The target was the putative toxin component of a toxin-antitoxin system from Atopobium deltae, or possibly one domain of it: MSRQAIRDLTKTLRSYMGVSDNQKFPVMKFLEFVMPKIYEDFNYEILSKEEMKNKHGETYPNKRIIHLRQDVYEGACNGNGRDLYTVAHEIGHFFMHAGDYSFARRAQEEFPVYENSEWQADVFAAELLMPYTEIKNMRPADVSRIYGVSPTAAQVQCRIVNK

The starting design was a 92-residue minibinder: SKEKVELIKKYLKKFQGQKFKDKEEMIKVAKKYASEVLPDVDFENMSAEDLIDYLRGGSASAYPEDYEDLESLEKVITNGMFYLLFVLEEEL

In silico complex, binder last:
């Protein structure tokens, strides 16, 4: 899936939520209240560390289930940027890596070098949380503050956004 | 640039084909490769956590478990190099 295709997908999700590119995306509201309305059989489950072991999140797109480890869920609810990024990453798996038709399914089948889905989910999370068009002229500290992401995430996305 | 894209492709292949003695060797090699692709970034003075955060584009990828053993660290760094490759290719 190309970066532009991921960008189009994240812009669609922001538009669906009525969230402009200069606003923070409400990740937990989207997960808990919006995704179940889009998909009637969607569910998310909060599991213990013993149940998930060292996995922080896991997505089963064909079953329409997202699993979150309890510490990740609680951190995301408290606004922790790392944990919000992890939840956004799992949402990316849900929309891009489903067996169902999705915006990204055809593009994913055409990416032999990029068949590792983890980096695509990371690109999705970055683009959802830090929209390209708004941050290209912003300082990383302002991006981190406004969008609620870690300073490192803001620095990397700002560097990637070409100057 | 095209030069950076070819470098990261080369280093991805080398990294995936290499066996590492320990985490310290893996981190040293990853820093070397990252520094040659992005020479203006001071990777040498980064902690392992900061390197992972930088390569993966955010804190979501840098949990303590990600660098506790060789297998976990290798997966995270490899994914970070794919992330960087994807971003650099889009610049072309």
């Amino acid at each position: 899936m190309s970066r532009q295709a991921i960008r189009d997908l994240t812009k669609t999700l922001r538009s669906y939520m009525g969230v402009s590119d200069n606003q923070k995306f409400p990740v937990m509201k989207f997960l808990e209240f919006v995704m179940p309305k889009i998909y009637e059989d969607f569910n998310y489950e909060i599991l213990s560390k013993e149940e998930m072991k060292n996995k922080h999140g896991e997505t089963y797109p064909n079953k329409r289930i997202i699993h979150l480890r309890q510490d990740v869920y609680e951190g995301a609810c408290n606004g922790n940027g790392r944990d919000l990024y992890t939840v956004a990453h799992e949402i990316g798996h849900f929309f891009m890596h489903a067996g169902d038709y999705s915006f990204a399914r055809r593009a994913q089948e055409e990416f032999p070098v990029y068949e590792n889905s983890e980096w695509q989910a990371d690109v999705f999370a970055a683009e959802l949380l830090m929209p390209y068009t708004e941050i290209k002229n912003m300082r990383p500290a302002d991006v981190s503050r406004i969008y609620g992401v870690s300073p490192t995430a803001a620095q990397v996305q700002c560097r990637i956004v070409n100057k | 640039s095209k030069e950076k894209v070819e470098l990261i492709k080369k280093y991805l292949k080398k990294f995936q084909g290499q066996k590492f003695k320990d985490k310290e060797e893996m981190i040293k090699v990853a820093k070397k490769y990252a520094s040659e692709v992005l020479p203006d970034v001071d990777f040498e003075n980064m902690s392992a956590e900061d390197l992972i955060d930088y390569l993966r584009g955010g804190s979501a990828s840098a949990y303590p478990e990600d660098y506790e053993d060789l297998e976990s660290l290798e997966k995270v760094i490899t994914n970070g190099m794919f992330y960087l490759l994807f971003v650099l290719e889009e610049e072309l």

The site was mostly helical. The binder's helix 4 lay over the target's R3, W119, V123 and I160, and its helix 3 met T152, V156 and R159. The loop following helix 3 reached the target's H56, R82, Y85 and T86. All structures and binding effects described here were computed, and none was measured.

The first variant was Y54W+Y63E+E90D. Y54 had touched the target's V156 and hydrogen-bonded to R159, Y63 had lain against H56, V72 and R82 while bonding to D83 and T86, and E90 had rested on R3. In complex with the target, this was predicted to be an affinity-enhancing change, and it became the current lead. W54 kept only the V156 contact, E63 hydrogen-bonded to H56, and D90 formed a salt bridge with R3. The binder's D53 also gained bonds to the target's R82 and T152. The added charge pairing may have helped, although no substitution was isolated.

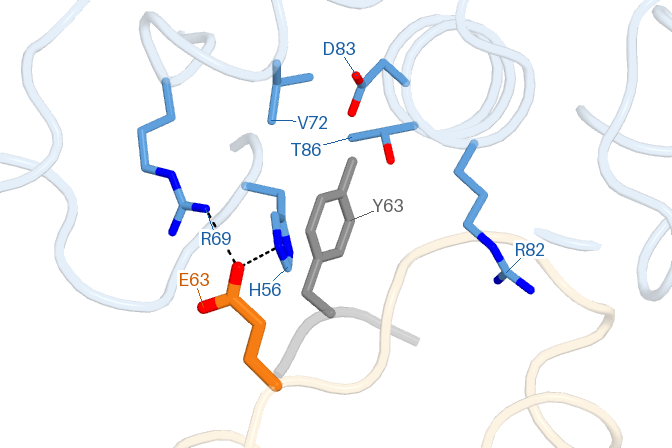
Y63E beside the target's H56, R69 and R82, with the old side chain in gray, the new one in orange and target residues in blue. Only one of the repeated predictions is pictured each time, with dashes for its possible hydrogen bonds; the discussion ignores those that don't recur across predictions.

Y83K replaced a helix 4 ring that lay on the target's V123 and I160. It tended to worsen predicted binding. K83 paired with the target's D122, but the binder shifted and its N79 lost hold of E118 and W119. A salt bridge apparently did not repay the loss of an aromatic ring over nonpolar surface.

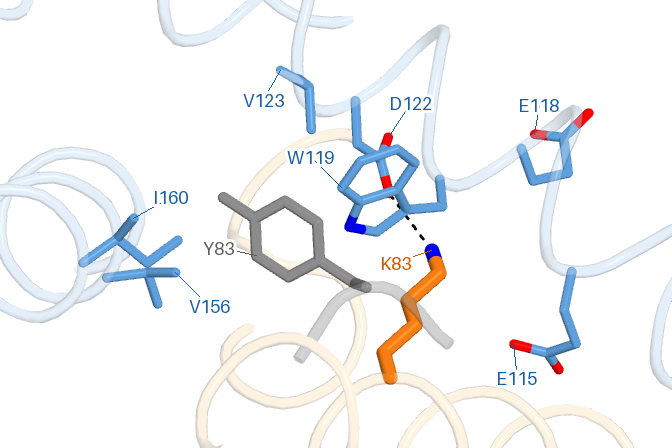
Y83K with the target's W119, D122, V123 and I160.

D40I+G57L+E65Y altered three loop residues. D40 had formed a salt bridge with the target's R159, G57 had grazed Y85, A153 and V156, and E65 had touched N54. The combination was expected to lower affinity greatly. No reliable complex emerged, so new contacts could not be assigned. Removing the charge opposite R159 was one plausible cause.

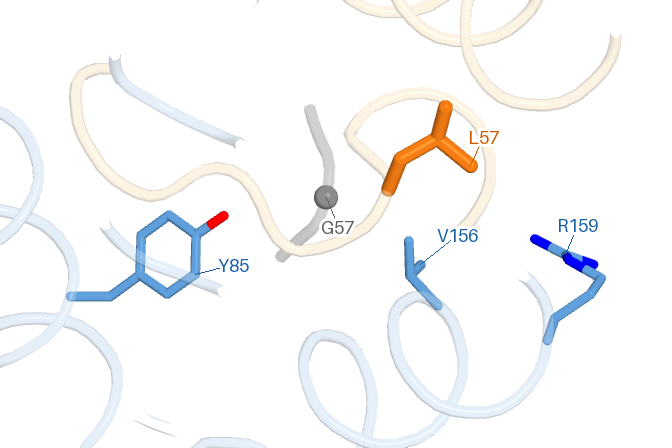
G57L with the target's Y85, V156 and R159.

F82V+F86Y+D90F reworked helix 4. F82 had covered the target's F111 and W119, F86 had sat among W119, V123 and N-terminal residues, and D90 had paired with R3. In the model, the variant behaved as a compromised binder, and its placement was uncertain. A lost ring, an added hydroxyl or a missing charge could each have been responsible.

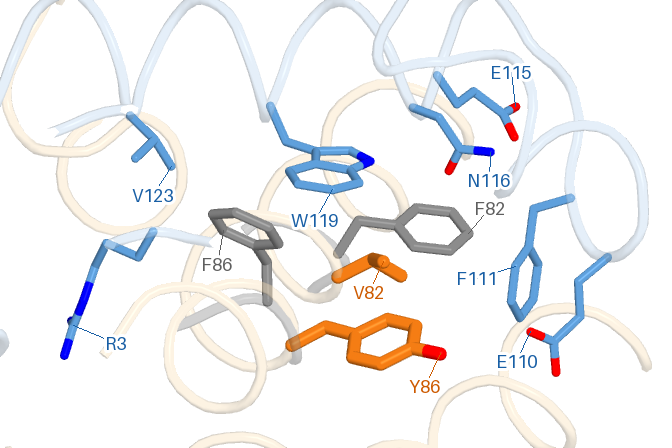
F86Y and F82V, laid onto the earlier design's pose, with the target's R3, F111, W119 and V123.

In D40P+A60D+V87A, the residues replaced were the salt-bridge partner of the target's R159, an alanine lightly touching H56, R82 and T86, and a valine against R3 and I160. The predicted outcome for engagement of the target was a loss, with no dependable binding geometry. Suspicion again fell on removing D40, though burying a new carboxylate or trimming the valine might also have been costly.

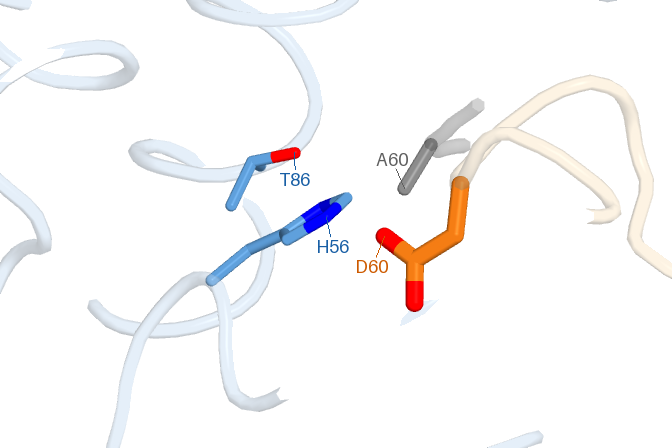
A60D with the target's H56 and T86.

L38K+F86M changed a loop leucine that brushed the target's R159 and the phenylalanine nestled among M1, S2, R3, I6, W119 and V123. It was computed to be a strongly affinity-reducing change, and the binder could not be placed with confidence. Lysine may have been repelled by R159, and flexible methionine may have been a poor substitute for a flat ring.

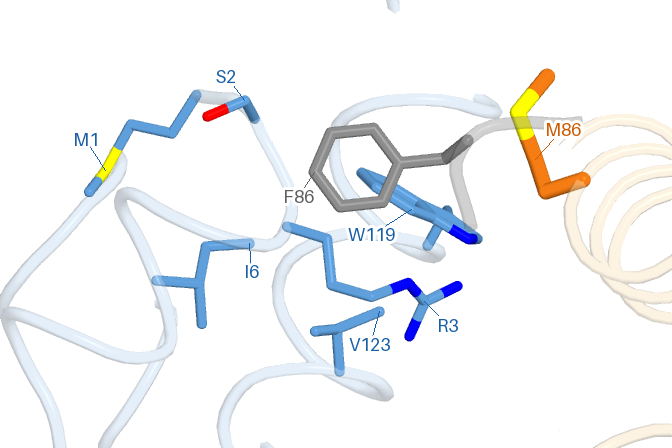
F86M with the target's R3, I6, W119 and V123.

D53I+W54Y+V87T restored the original tyrosine and exchanged polarity at two other positions. D53 had bonded to the target's R82 and T152, W54 had touched V156, and V87 had lain against R3 and I160. The set tended to improve predicted binding and became the current lead. I53 rested on T152, Y54 spanned T152 and V156, and T87 hydrogen-bonded to W119. The binder also shifted, bringing F82 and F86 onto the target's P112 and Y83 onto W119, while N79 left E118 and W119. Better seating of the aromatic rings may have outweighed the lost salt bridge, but the credit belonged to the set as a whole.

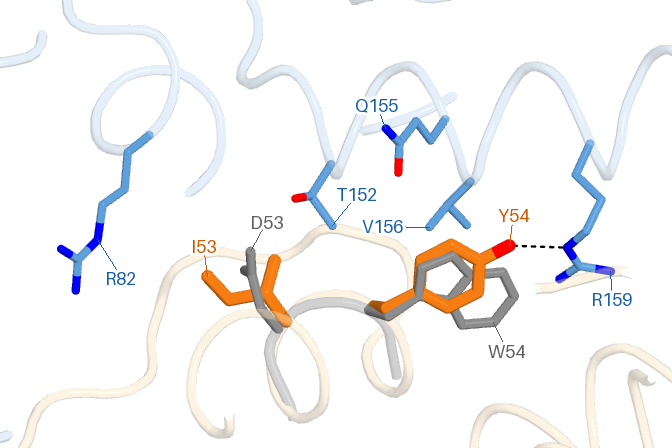
W54Y and D53I with the target's R82, T152 and V156.

S59L+N79K+E91D followed. S59 had touched the target's Y85 and hydrogen-bonded to D122, N79 had only skimmed E115, and E91 had lain against K163. The substitutions were expected to leave affinity about intact, and they were not carried forward. L59 contacted Y85, D122 and A126, while K79 and D91 formed salt bridges with E118 and K163. Exposed ion pairs compete with water, so these may have added little, or merely offset the lost serine bond.

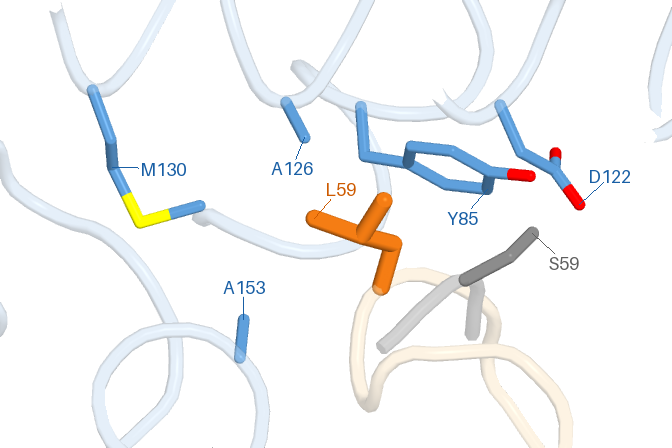
S59L with the target's Y85, D122 and A126.

D90Q+E91D concerned the end of helix 4, where D90 hydrogen-bonded to the backbone of the target's R3 and touched W119, and E91 met K163. The variant behaved as a severely compromised binder in the prediction, with no trustworthy pose. Since E91D had just been tolerated in other company, the longer, uncharged residue at 90 was the likelier cause.

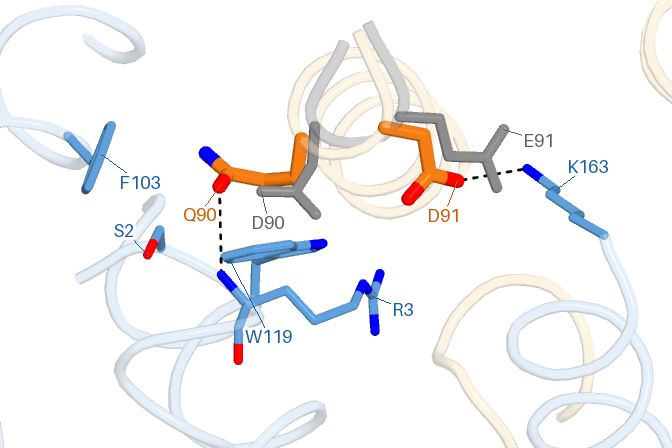
D90Q and E91D with the target's R3, W119 and K163.

F86L+D90N made two chemically modest exchanges. F86 now lay on the target's P112, E115, N116 and W119, and D90 held R3. The computed outcome for target engagement was a large loss, and the arrangement of the complex was unresolved. Leucine kept the nonpolar character and asparagine kept the shape, which suggested that the ring, the negative charge or both mattered specifically.

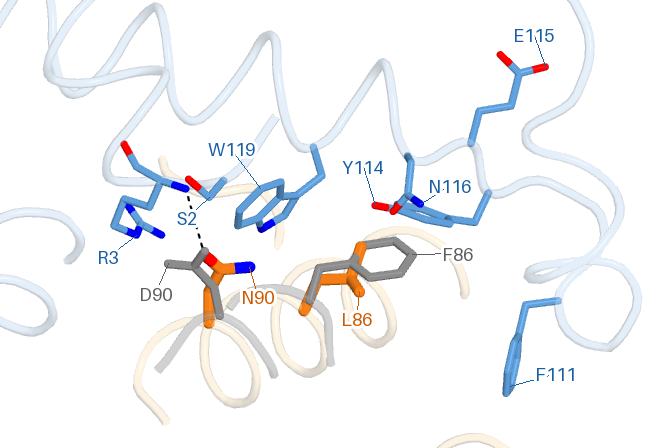
F86L and D90N with the target's R3, E115, N116 and W119.

T87S removed a single methyl group from the threonine that hydrogen-bonded to the target's W119. This was predicted to be an affinity-reducing change. S87 kept that bond and added one to R3, so the contacts did not explain the result. The branched side chain may have filled space or oriented the hydroxyl better.

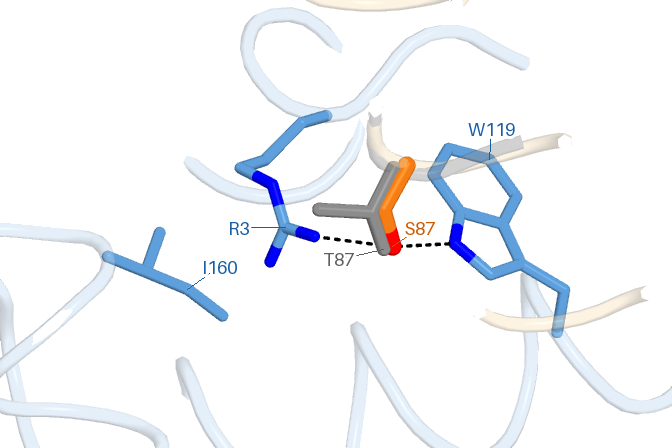
T87S with the target's R3, W119 and I160.

L38D+A62I+E91M involved peripheral residues: L38 and A62 made glancing contact with the target's R159 and R82, respectively, and E91 lay on K163. It tended to worsen modelled binding sharply, leaving no credible complex. Aspartate might have seemed a natural partner for R159, but the leucine could have been supporting the binder's own loop. Crowding at 62 and the lost charge at 91 were also possible causes.

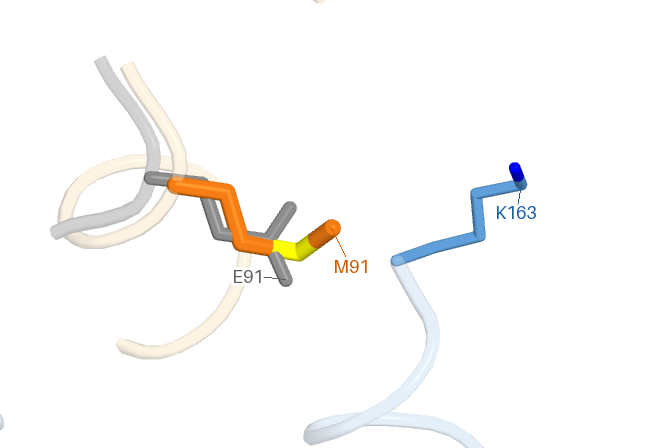
E91M with the target's K163.

G57L was then tried alone, at a loop glycine whose backbone hydrogen-bonded to the target's Y85. It was expected to raise affinity greatly and became the current lead. L57 kept the backbone bond and added side-chain contact with D122 and V123. The binder's Y54 reached the target's Q155 and Y83 bonded to the backbone of E118, although F82 and F86 left P112. Leucine probably filled space that glycine had left empty. Its earlier poor showing could therefore have reflected the accompanying D40I and E65Y, or the different design on which it was made.

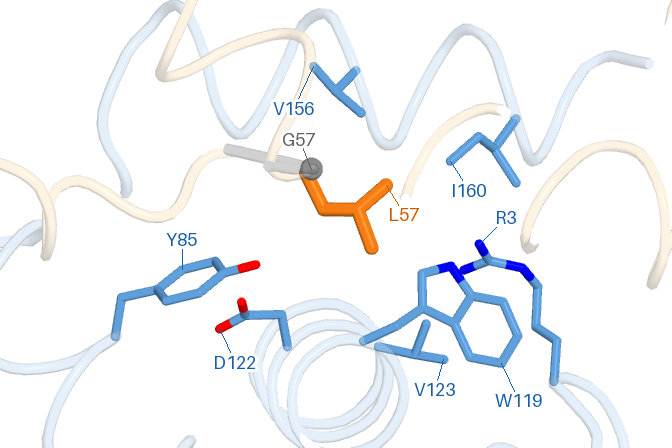
G57L with the target's Y85, D122, V123 and V156.

Y54H+K75M+E91K changed the tyrosine on the target's T152, Q155 and V156, a lysine with no lasting target contact, and the glutamate beside K163. The variant was modelled as a badly compromised binder whose position remained in doubt. Histidine offered less nonpolar surface than tyrosine or tryptophan, and K91 would have set one positive charge against another; either could have contributed.

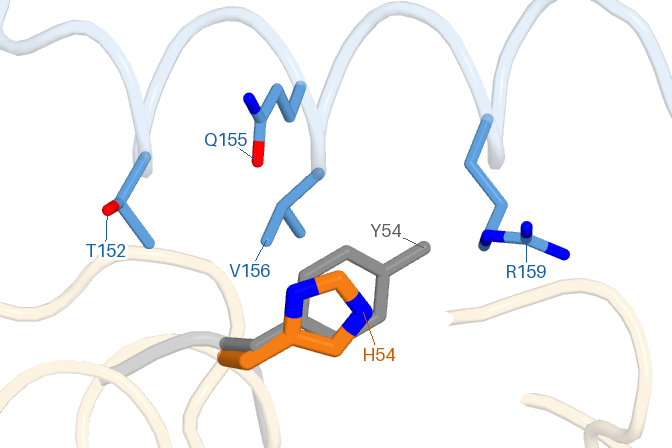
Y54H with the target's T152, Q155 and V156.

G58H put a side chain on the glycine next to L57, which lay just within reach of the target's Y85, S150, A153 and V156. The predicted outcome for engagement was a large loss. H58 made only faint contact with D122, and the binder moved, taking its L38 off the target's R159. Unlike its neighbor, this position seemed to lack room for a bulky group, or to need glycine's backbone freedom.

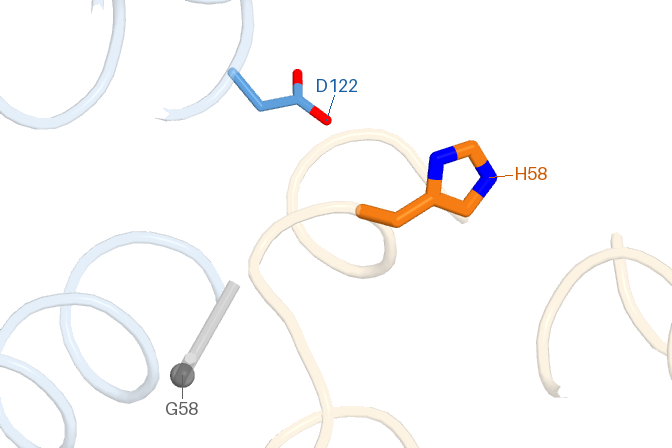
G58H with the target's D122, the old binder laid onto the new pose.

K4Y+L38Y+D50T replaced a helix 1 lysine close to the like charges of the target's R159 and K163, the leucine now resting on R159, and a helix 3 aspartate at the edge of T152. It was computed to be a strongly affinity-reducing change, and no convincing complex formed. Any relief of repulsion was apparently outweighed. L38 had now been replaced in three poorly performing variants, though never alone.

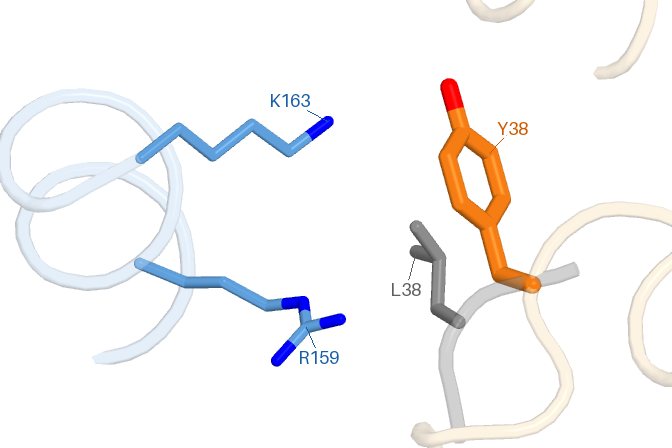
L38Y with the target's R159 and K163.

A48L+N79L introduced leucines at a helix 3 position with no steady target contact and at the asparagine lying on the target's E115. The pair tended to improve predicted binding and was kept. L48 still stayed clear of the target, and L79 lay on E115. The binder's D50 gained a hydrogen bond to the target's T152 and F82 returned to P112, while E63 lost a salt bridge with R82 and approached the like charge of D71. The contacts gave no clear explanation, though leucine might have steadied the helices or packed better along the glutamate's carbon chain.

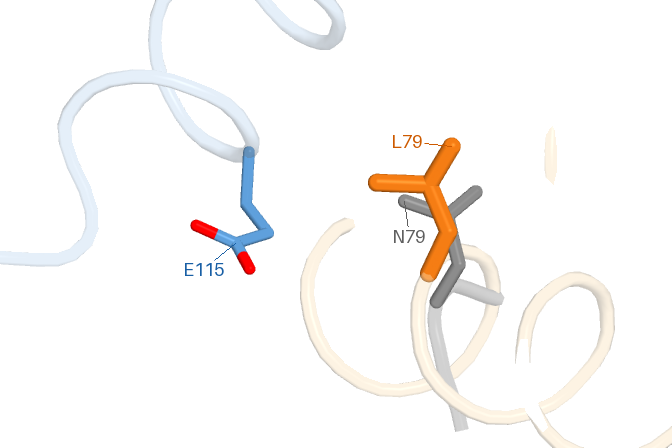
N79L with the target's E115.

This variant was the best overall, with a confidently modelled interface and predicted binding far better than at the start. It carried A48L+D53I+G57L+Y63E+N79L+V87T+E90D, and its sequence was: SKEKVELIKKYLKKFQGQKFKDKEEMIKVAKKYASEVLPDVDFENMSLEDLIIYLRLGSASAEPEDYEDLESLEKVITLGMFYLLFTLEDEL

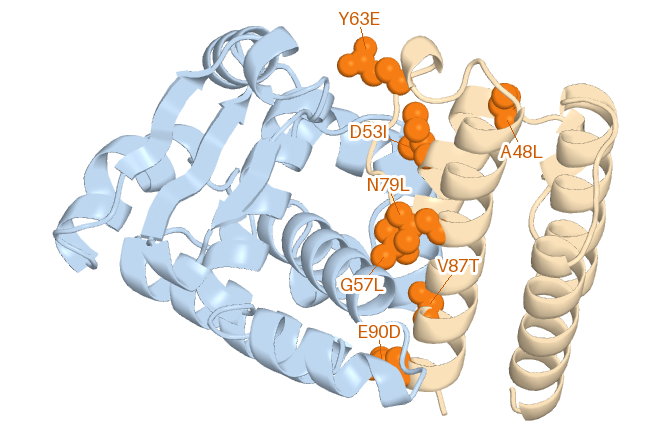
The whole final complex, with the target in pale blue, the binder in pale orange and side chains that differ from the start as orange spheres.

The predictions favored a binder that laid the aromatic rings of F82, Y83 and F86 across the target's surface from P112 to D122, around W119. Beside them they favored threonine at 87, bonded to W119, and aspartate at 90, facing R3. The clearest single gain came from leucine at 57, against the target's D122 and V123, with the adjacent position 58 left as glycine. On evidence from combined substitutions only, they also favored I53 and Y54 over the target's T152 to V156, E63 near H56 and R69, leucines at 48 and 79, L38 and D40 around R159, and an acidic residue at 91 near K163.

The changes to avoid, by the same predictions, were lysine at 83, serine at 87 and histidine at 58. Less certainly, so were replacing F86 or L38, removing the charge at 40 or 90, and placing a new lysine beside the target's R159 or K163. Extra salt bridges and hydrogen bonds did not by themselves ensure better predicted binding.